# A nanobody against Phyllobacteriaceae dihydrofolate reductase

The target was dihydrofolate reductase, an enzyme of folate metabolism, from Phyllobacteriaceae. The site combined strands and neighbouring loops with a largely hydrophobic helical stretch near the C-terminus. All structures and binding outcomes described here came from computational prediction, and none was measured.

Target sequence: MKHTVVRVMCAIGQSGQLGLDGGLPWEGNRAPIYRADVARFFELTRGHVLLAGPKTIASVPDYARTDRELVVVRSSMDPEETLSRFAGRIVFIGGGPPVWDAYARFVSHWDITRLPYDGPADRWFNPNWLLGKT

Starting nanobody (VHH): EVQLVESGGGLVQPGGSLRLSCTASGMISGLNLMGWYRQAPGNQRELAATILGGGGTNYADSVKGRFTISRDKNTVYLQMNSLKPEDTAVYYCHLVLVPRGQPQVEYWGQGTQVTVSS

Backbone model:
């Protein structure tokens, strides 16, 4: 019986910075390392399901909207039921933090990039997310 | 292969303090999480505190404000203040390696006894 493969790809700063003012802390930074992270994300998720909150899905660039399945999740949706719709697929959970709170226990693989960002943030990676499958 | 060596357990009176330490012997690199679990007689092993390499911490509600986790490279510490008899347990060091896009690998220490009794 096929089941859903659930993964996370995300990037964090040196202190675990994950967000600032509703976006990425390094948003707008054109340095190659940040651009390469974005490119890697969309290449490795191509052809799969990207499941995320409304703001995260809205931020997906036009070139990446036709070659993957984009799924908006809301707090009213049951995570296990939602994931069951994608049997035999790979589903990447794209955040933000409330979505990771709800879905972390189903994640089998974490692909986390540590970027050299050391500036401000208002959202931080929660280490407890890595323990959801214990 | 990684080995975890704990120390610092013992017998203490209620209200006292203990500091546990755990050193990972062997090579650890990349993203990893270290922490402490505890198991009282007759109970399941439960999380006490975790710390991500490079910062973020998390605590069980039962220990918030009394326990502080900290880390220096491959050594993790648990400062336990205002100890209560219900903190009596074997405390286990825990390491999770998080390789990019691969299954996590877990290691456990052998445990150190903490006894809080008058």
């Amino acid at each position: 019986m096929k089941h859903t493969v659930v993964r996370v790809m995300c990037a964090i700063g040196q202190s675990g910075q994950l967000g600032l003012d509703g976006g990425l802390p390094w948003e707008g930074n054109r340095a190659p390392i940040y651009r390469a992270d974005v490119a890697r994300f969309f290449e490795l998720t191509r052809g799969h399901v990207l499941l995320a909150g409304p703001k995260t899905i809205a931020s997906v660039p036009d070139y990446a909207r036709t070659d993957r399945e984009l799924v908006v999740v809301r707090s009213s949706m049951d995570p296990e039921e939602t994931l069951s719709r994608f049997a035999g697929r790979i589903v990447f959970i794209g955040g933000g933090p409330p979505v990771w709170d709800a879905y972390a226990r189903f994640v089998s693989h974490w692909d986390i990039t540590r970027l050299p960002y050391d500036g401000p943030a208002d959202r931080w990676f929660n280490p407890n997310w890595l323990l959801g499958k214990t | 292969e990684v080995q975890l060596v704990e120390s610092g357990g013992g017998l203490v009176q209620p209200g006292g303090s203990l500091r546990l330490s755990c050193t990972a012997s062997g090579m650890i690199s990349g993203l990893n999480l270290m922490g402490w679990y505890r198991q009282a007689p007759g109970n399941q092993r439960e999380l006490a505190a975790t710390i991500l390499g490079g910062g973020g911490t998390n605590y069980a509600d039962s220990v918030k404000g009394r326990f502080t986790i900290s880390r220096d490279k491959n050594t993790v510490y648990l400062q336990m203040n205002s100890l209560k008899p219900e903190d009596t347990a074997v405390y286990y060091c825990h390491l999770v390696l998080v390789p990019r896009g691969q299954p996590q690998v877990e290691y456990w220490g052998q445990g150190t006894q903490v006894t809080v009794s008058s």

Residues were numbered sequentially along each chain, without an antibody numbering scheme. Each variant was made from and compared with the reference, meaning the best design so far.

## CDR3 near the helix and strands

H94D, at the base of the binder's CDR3, sharply reduced predicted binding. His94 had only grazed target Leu131, yet the aspartate variant could not be placed reliably on the target. So light a contact did not explain the loss, though a negative charge here may have disturbed the loop's support.

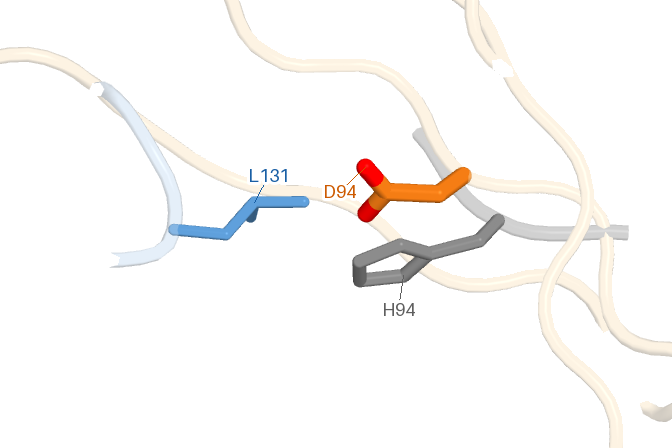
H94D beside target Leu131, with the old side chain in gray, the new one in orange and the target in blue. In every panel, a dashed line is a polar contact in that particular model; some don't hold up in repeat predictions, and the text doesn't count them.

P99V, further along CDR3, was far inferior by the score. Pro99 had made marginal contact with target Trp110, and the valine variant had no dependable binding geometry. Because proline restricts the backbone, its contribution may have been to shape the loop.

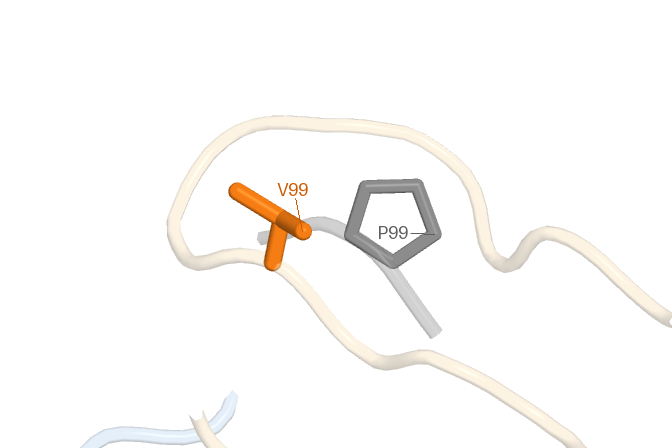
P99V, with no target residue close enough to be drawn.

## CDR1 and CDR2 around the hydrophobic patch

Combining L52H and G56S in CDR2 greatly reduced predicted binding. Leu52 had rested against target Phe125, while Gly56 had brushed target Pro127. The variant's placement was uncertain. A polar histidine may have suited the aromatic surface less well than leucine, but the two mutations were not separated.

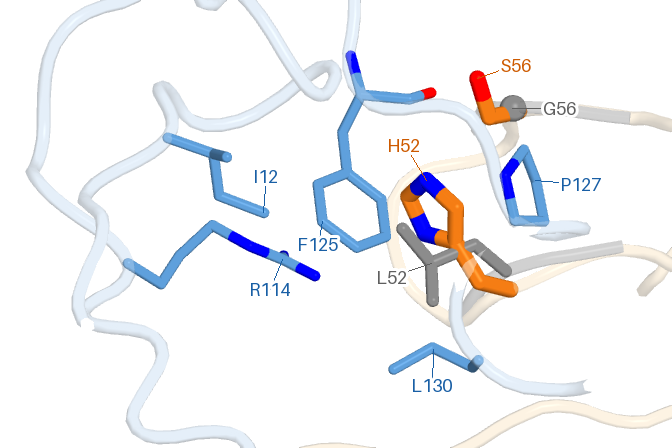
L52H and G56S laid onto the reference pose, with target Ile12, Arg114, Phe125, Pro127 and Leu130.

With L33I in CDR1, predicted binding was again strongly reduced. Leu33 had packed against target Pro127, Leu130 and Leu131, whereas isoleucine yielded no convincing complex. Isoleucine has the same size and similar hydrophobicity but branches nearer the backbone, which suggested that shape mattered here.

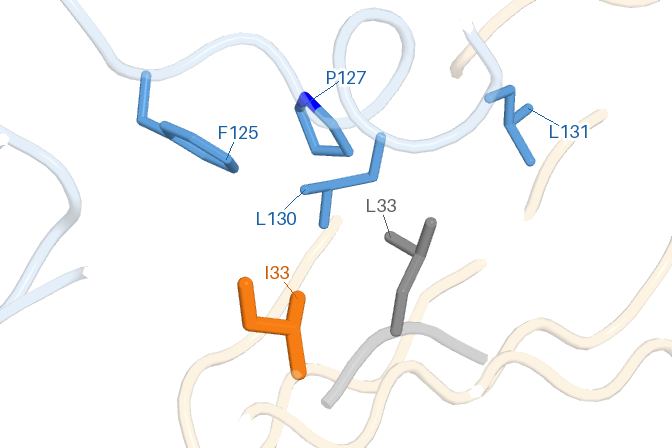
L33I with target Phe125, Pro127, Leu130 and Leu131.

## The CDR2 turn and the CDR3 flank

The variant carrying G54L in CDR2 and Q102P in CDR3 was far inferior by the score. Gly54 had lightly touched target Gln14, Ser15, Gly16 and Arg114, and Gln102 had skimmed target His109. No reliable arrangement emerged afterwards. Either removing a flexible glycine or adding a rigid proline could have strained a loop.

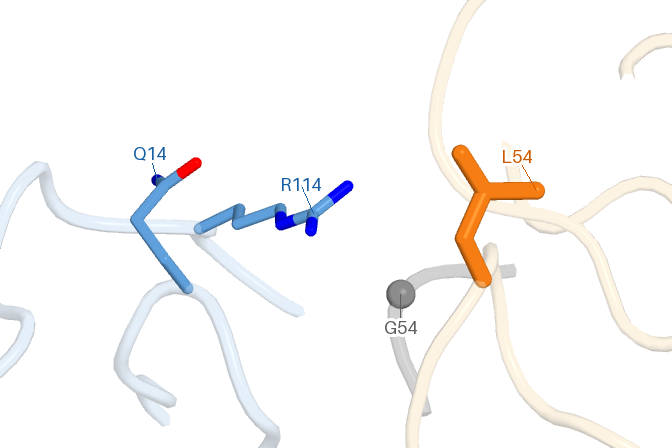
G54L beside target Gln14 and Arg114.

Q104K in CDR3 improved predicted binding and was carried forward. Lysine kept the hydrogen bond that glutamine had made to the backbone of target Leu130, and binder Asn58 gained one to target Asn126. A charged amine may have been a better partner for the backbone carbonyl, although the unchanged local contact did not itself explain the gain.

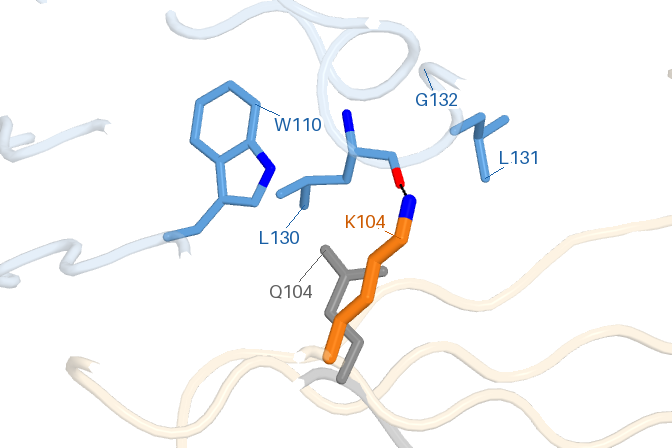
Q104K with target Trp110, Leu130, Leu131 and Gly132.

## The helix and its neighbouring loops

L33F in CDR1 together with N58V in CDR2 reduced predicted binding substantially. Phe33 kept target Pro127 and Leu130 but exchanged Leu131 for Phe125. Val58 packed against target Pro127 and Asn128, giving up the hydrogen bond to Asn126. Binder Leu47 also lost target Leu131, and new packing by binder Leu31, Thr50 and Arg100 did not compensate. The larger ring may have shifted the nanobody off Leu131, though neither mutation was tested alone.

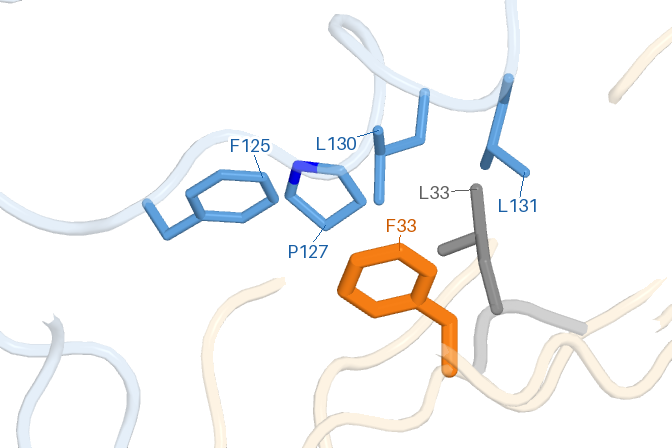
L33F with target Phe125, Pro127, Leu130 and Leu131.

The CDR2 pair G56I and N58Y was superior by the score, and both joined Q104K in the reference. Where glycine had scarcely reached target Pro127, Ile56 packed against it and against Ser15 and Gly16. Tyr58 traded asparagine's hydrogen bond for packing across target Asn126, Pro127 and Asn128, while binder Thr50 gained contact with target Leu131. The larger side chains probably covered unused surface, but their individual contributions remained unknown.

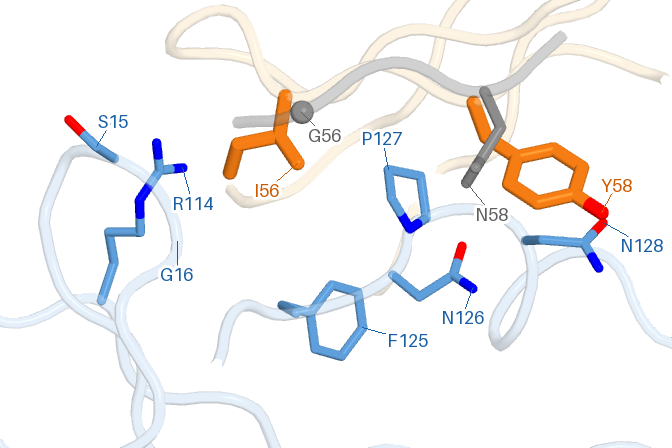
G56I and N58Y with target Ser15, Gly16, Asn126, Pro127 and Asn128 among the residues drawn.

Predicted binding improved with G55R in CDR2, which was also kept. Gly55 had had no consistent partner. Arg55 lay against target Gln14, hydrogen-bonded to Ser15 and formed a salt bridge with Asp118, and binder Leu52 gained packing against target Leu130. Arginine's reach and charge apparently suited these polar loops enough to outweigh the nearby positive charge of target Arg114.

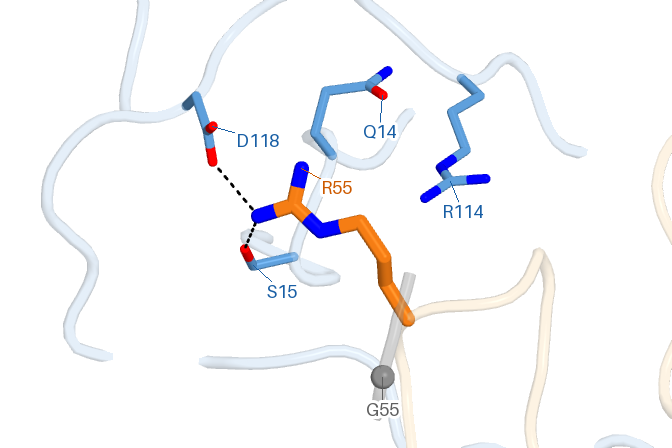
G55R with target Gln14, Ser15, Arg114 and Asp118.

L52R, in the same loop, was far inferior by the score. Leu52 had by then been nestled against target Phe125, Pro127 and Leu130, and the arginine variant could not be positioned with confidence. As with the earlier histidine variant, a likely problem was a polar group facing a hydrophobic surface.

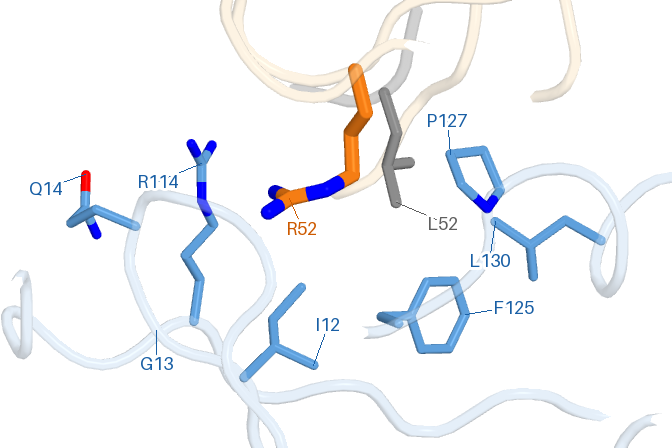
L52R laid onto the reference pose, with target residues including Arg114, Phe125, Pro127 and Leu130.

## CDR3 along the strands

G101K in CDR3 left predicted binding essentially unchanged and was not kept. In the reference, Gly101 had only light contact with target Arg7, His109, Trp110 and Asp111. Lys101 came near the like charge of target Arg40, while binder Arg100 gained packing against target Asp111. The position seemed to have room for lysine without offering it a useful partner.

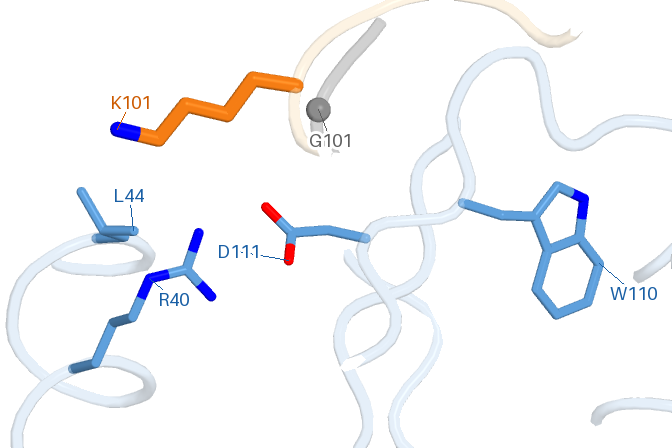
G101K with target Arg40, Leu44, Trp110 and Asp111.

V98A, also in CDR3, reduced predicted binding. Valine had packed against target Leu130, whereas alanine only brushed Leu130 and Trp110. Binder Lys104 gained a backbone hydrogen bond with target Ser108, and binder Arg100 gained packing against target Asp111, but these apparently did not replace the lost hydrophobic contact.

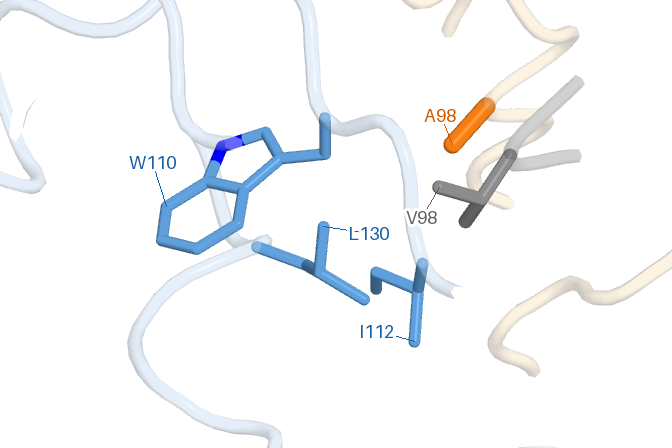
V98A with target Trp110, Ile112 and Leu130.

## CDR1 at the helix, with CDR2 and CDR3

Introducing L33W in CDR1 and T50W in CDR2 greatly reduced predicted binding. Both original residues had packed against target Leu131, with Leu33 also covering target Pro127 and Leu130. The variant gave no trustworthy complex, perhaps because two bulky indoles could not fit over the same stretch of helix.

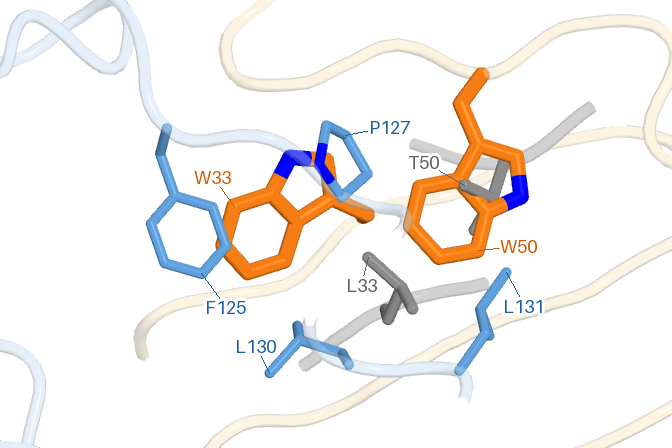
L33W and T50W with target Phe125, Pro127, Leu130 and Leu131.

L33E paired with I56L in CDR2 was far inferior by the score. Glu33 retained target Pro127 but lost Leu130 and Leu131. Leu56 kept target Gly16 and Pro127 and exchanged Ser15 for Phe125. A carboxylate facing the target's leucines was the more plausible cause, but an effect of I56L could not be excluded.

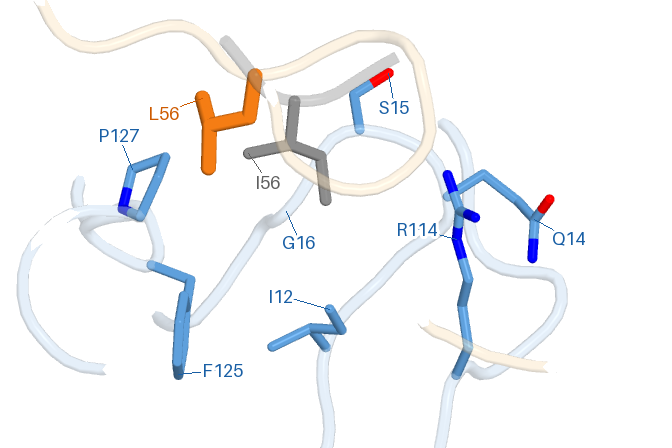
I56L with target residues including Ser15, Gly16, Phe125 and Pro127.

L33Y combined with R100Q in CDR3 sharply reduced predicted binding. Tyr33 held target Leu130 and Leu131 but lost Pro127. Gln100 hydrogen-bonded to target Asp111 and Thr113 and removed the like-charge pairing with Arg40, at the price of the salt bridge to Asp111. Poorer fit at the helix, the missing salt bridge or both may have been responsible.

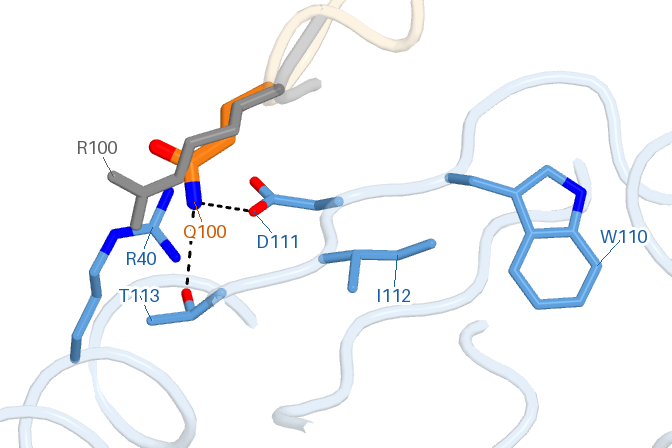
R100Q with target Arg40, Trp110, Asp111, Ile112 and Thr113.

## The whole interface

The best design carried G55R, G56I, N58Y and Q104K. It was far superior to the starting nanobody by the score, and its interface was predicted with confidence.

Final nanobody: EVQLVESGGGLVQPGGSLRLSCTASGMISGLNLMGWYRQAPGNQRELAATILGGRITYYADSVKGRFTISRDKNTVYLQMNSLKPEDTAVYYCHLVLVPRGQPKVEYWGQGTQVTVSS

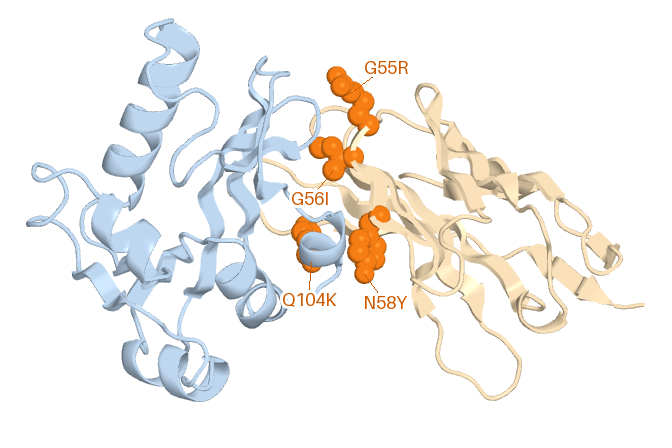
The final complex, with the target in pale blue, the binder in pale orange and the side chains that differ from the start as orange spheres.

The predictions favored a hydrophobic centre, with binder Leu33, Leu47, Leu52 and Val98, joined by Thr50, covering target Phe125, Pro127, Leu130 and Leu131, and binder Leu31 resting on target Ile112. Leucine was preferred at binder position 33: every variant replacing it fared much worse, although only isoleucine was tested alone.

Around that centre, the predictions favored a branched hydrophobic residue at binder position 56 together with an aromatic one at 58, and long, positive side chains at 55 and 104, reaching target Asp118 and the Leu130 backbone respectively. The best design also retained the salt bridge from binder Arg100 to target Asp111. The changes to avoid, by these predictions, were polar or oversized residues in the centre, a smaller side chain at binder position 98, and mutations such as H94D and P99V, at CDR3 positions that mattered despite having little contact with the target.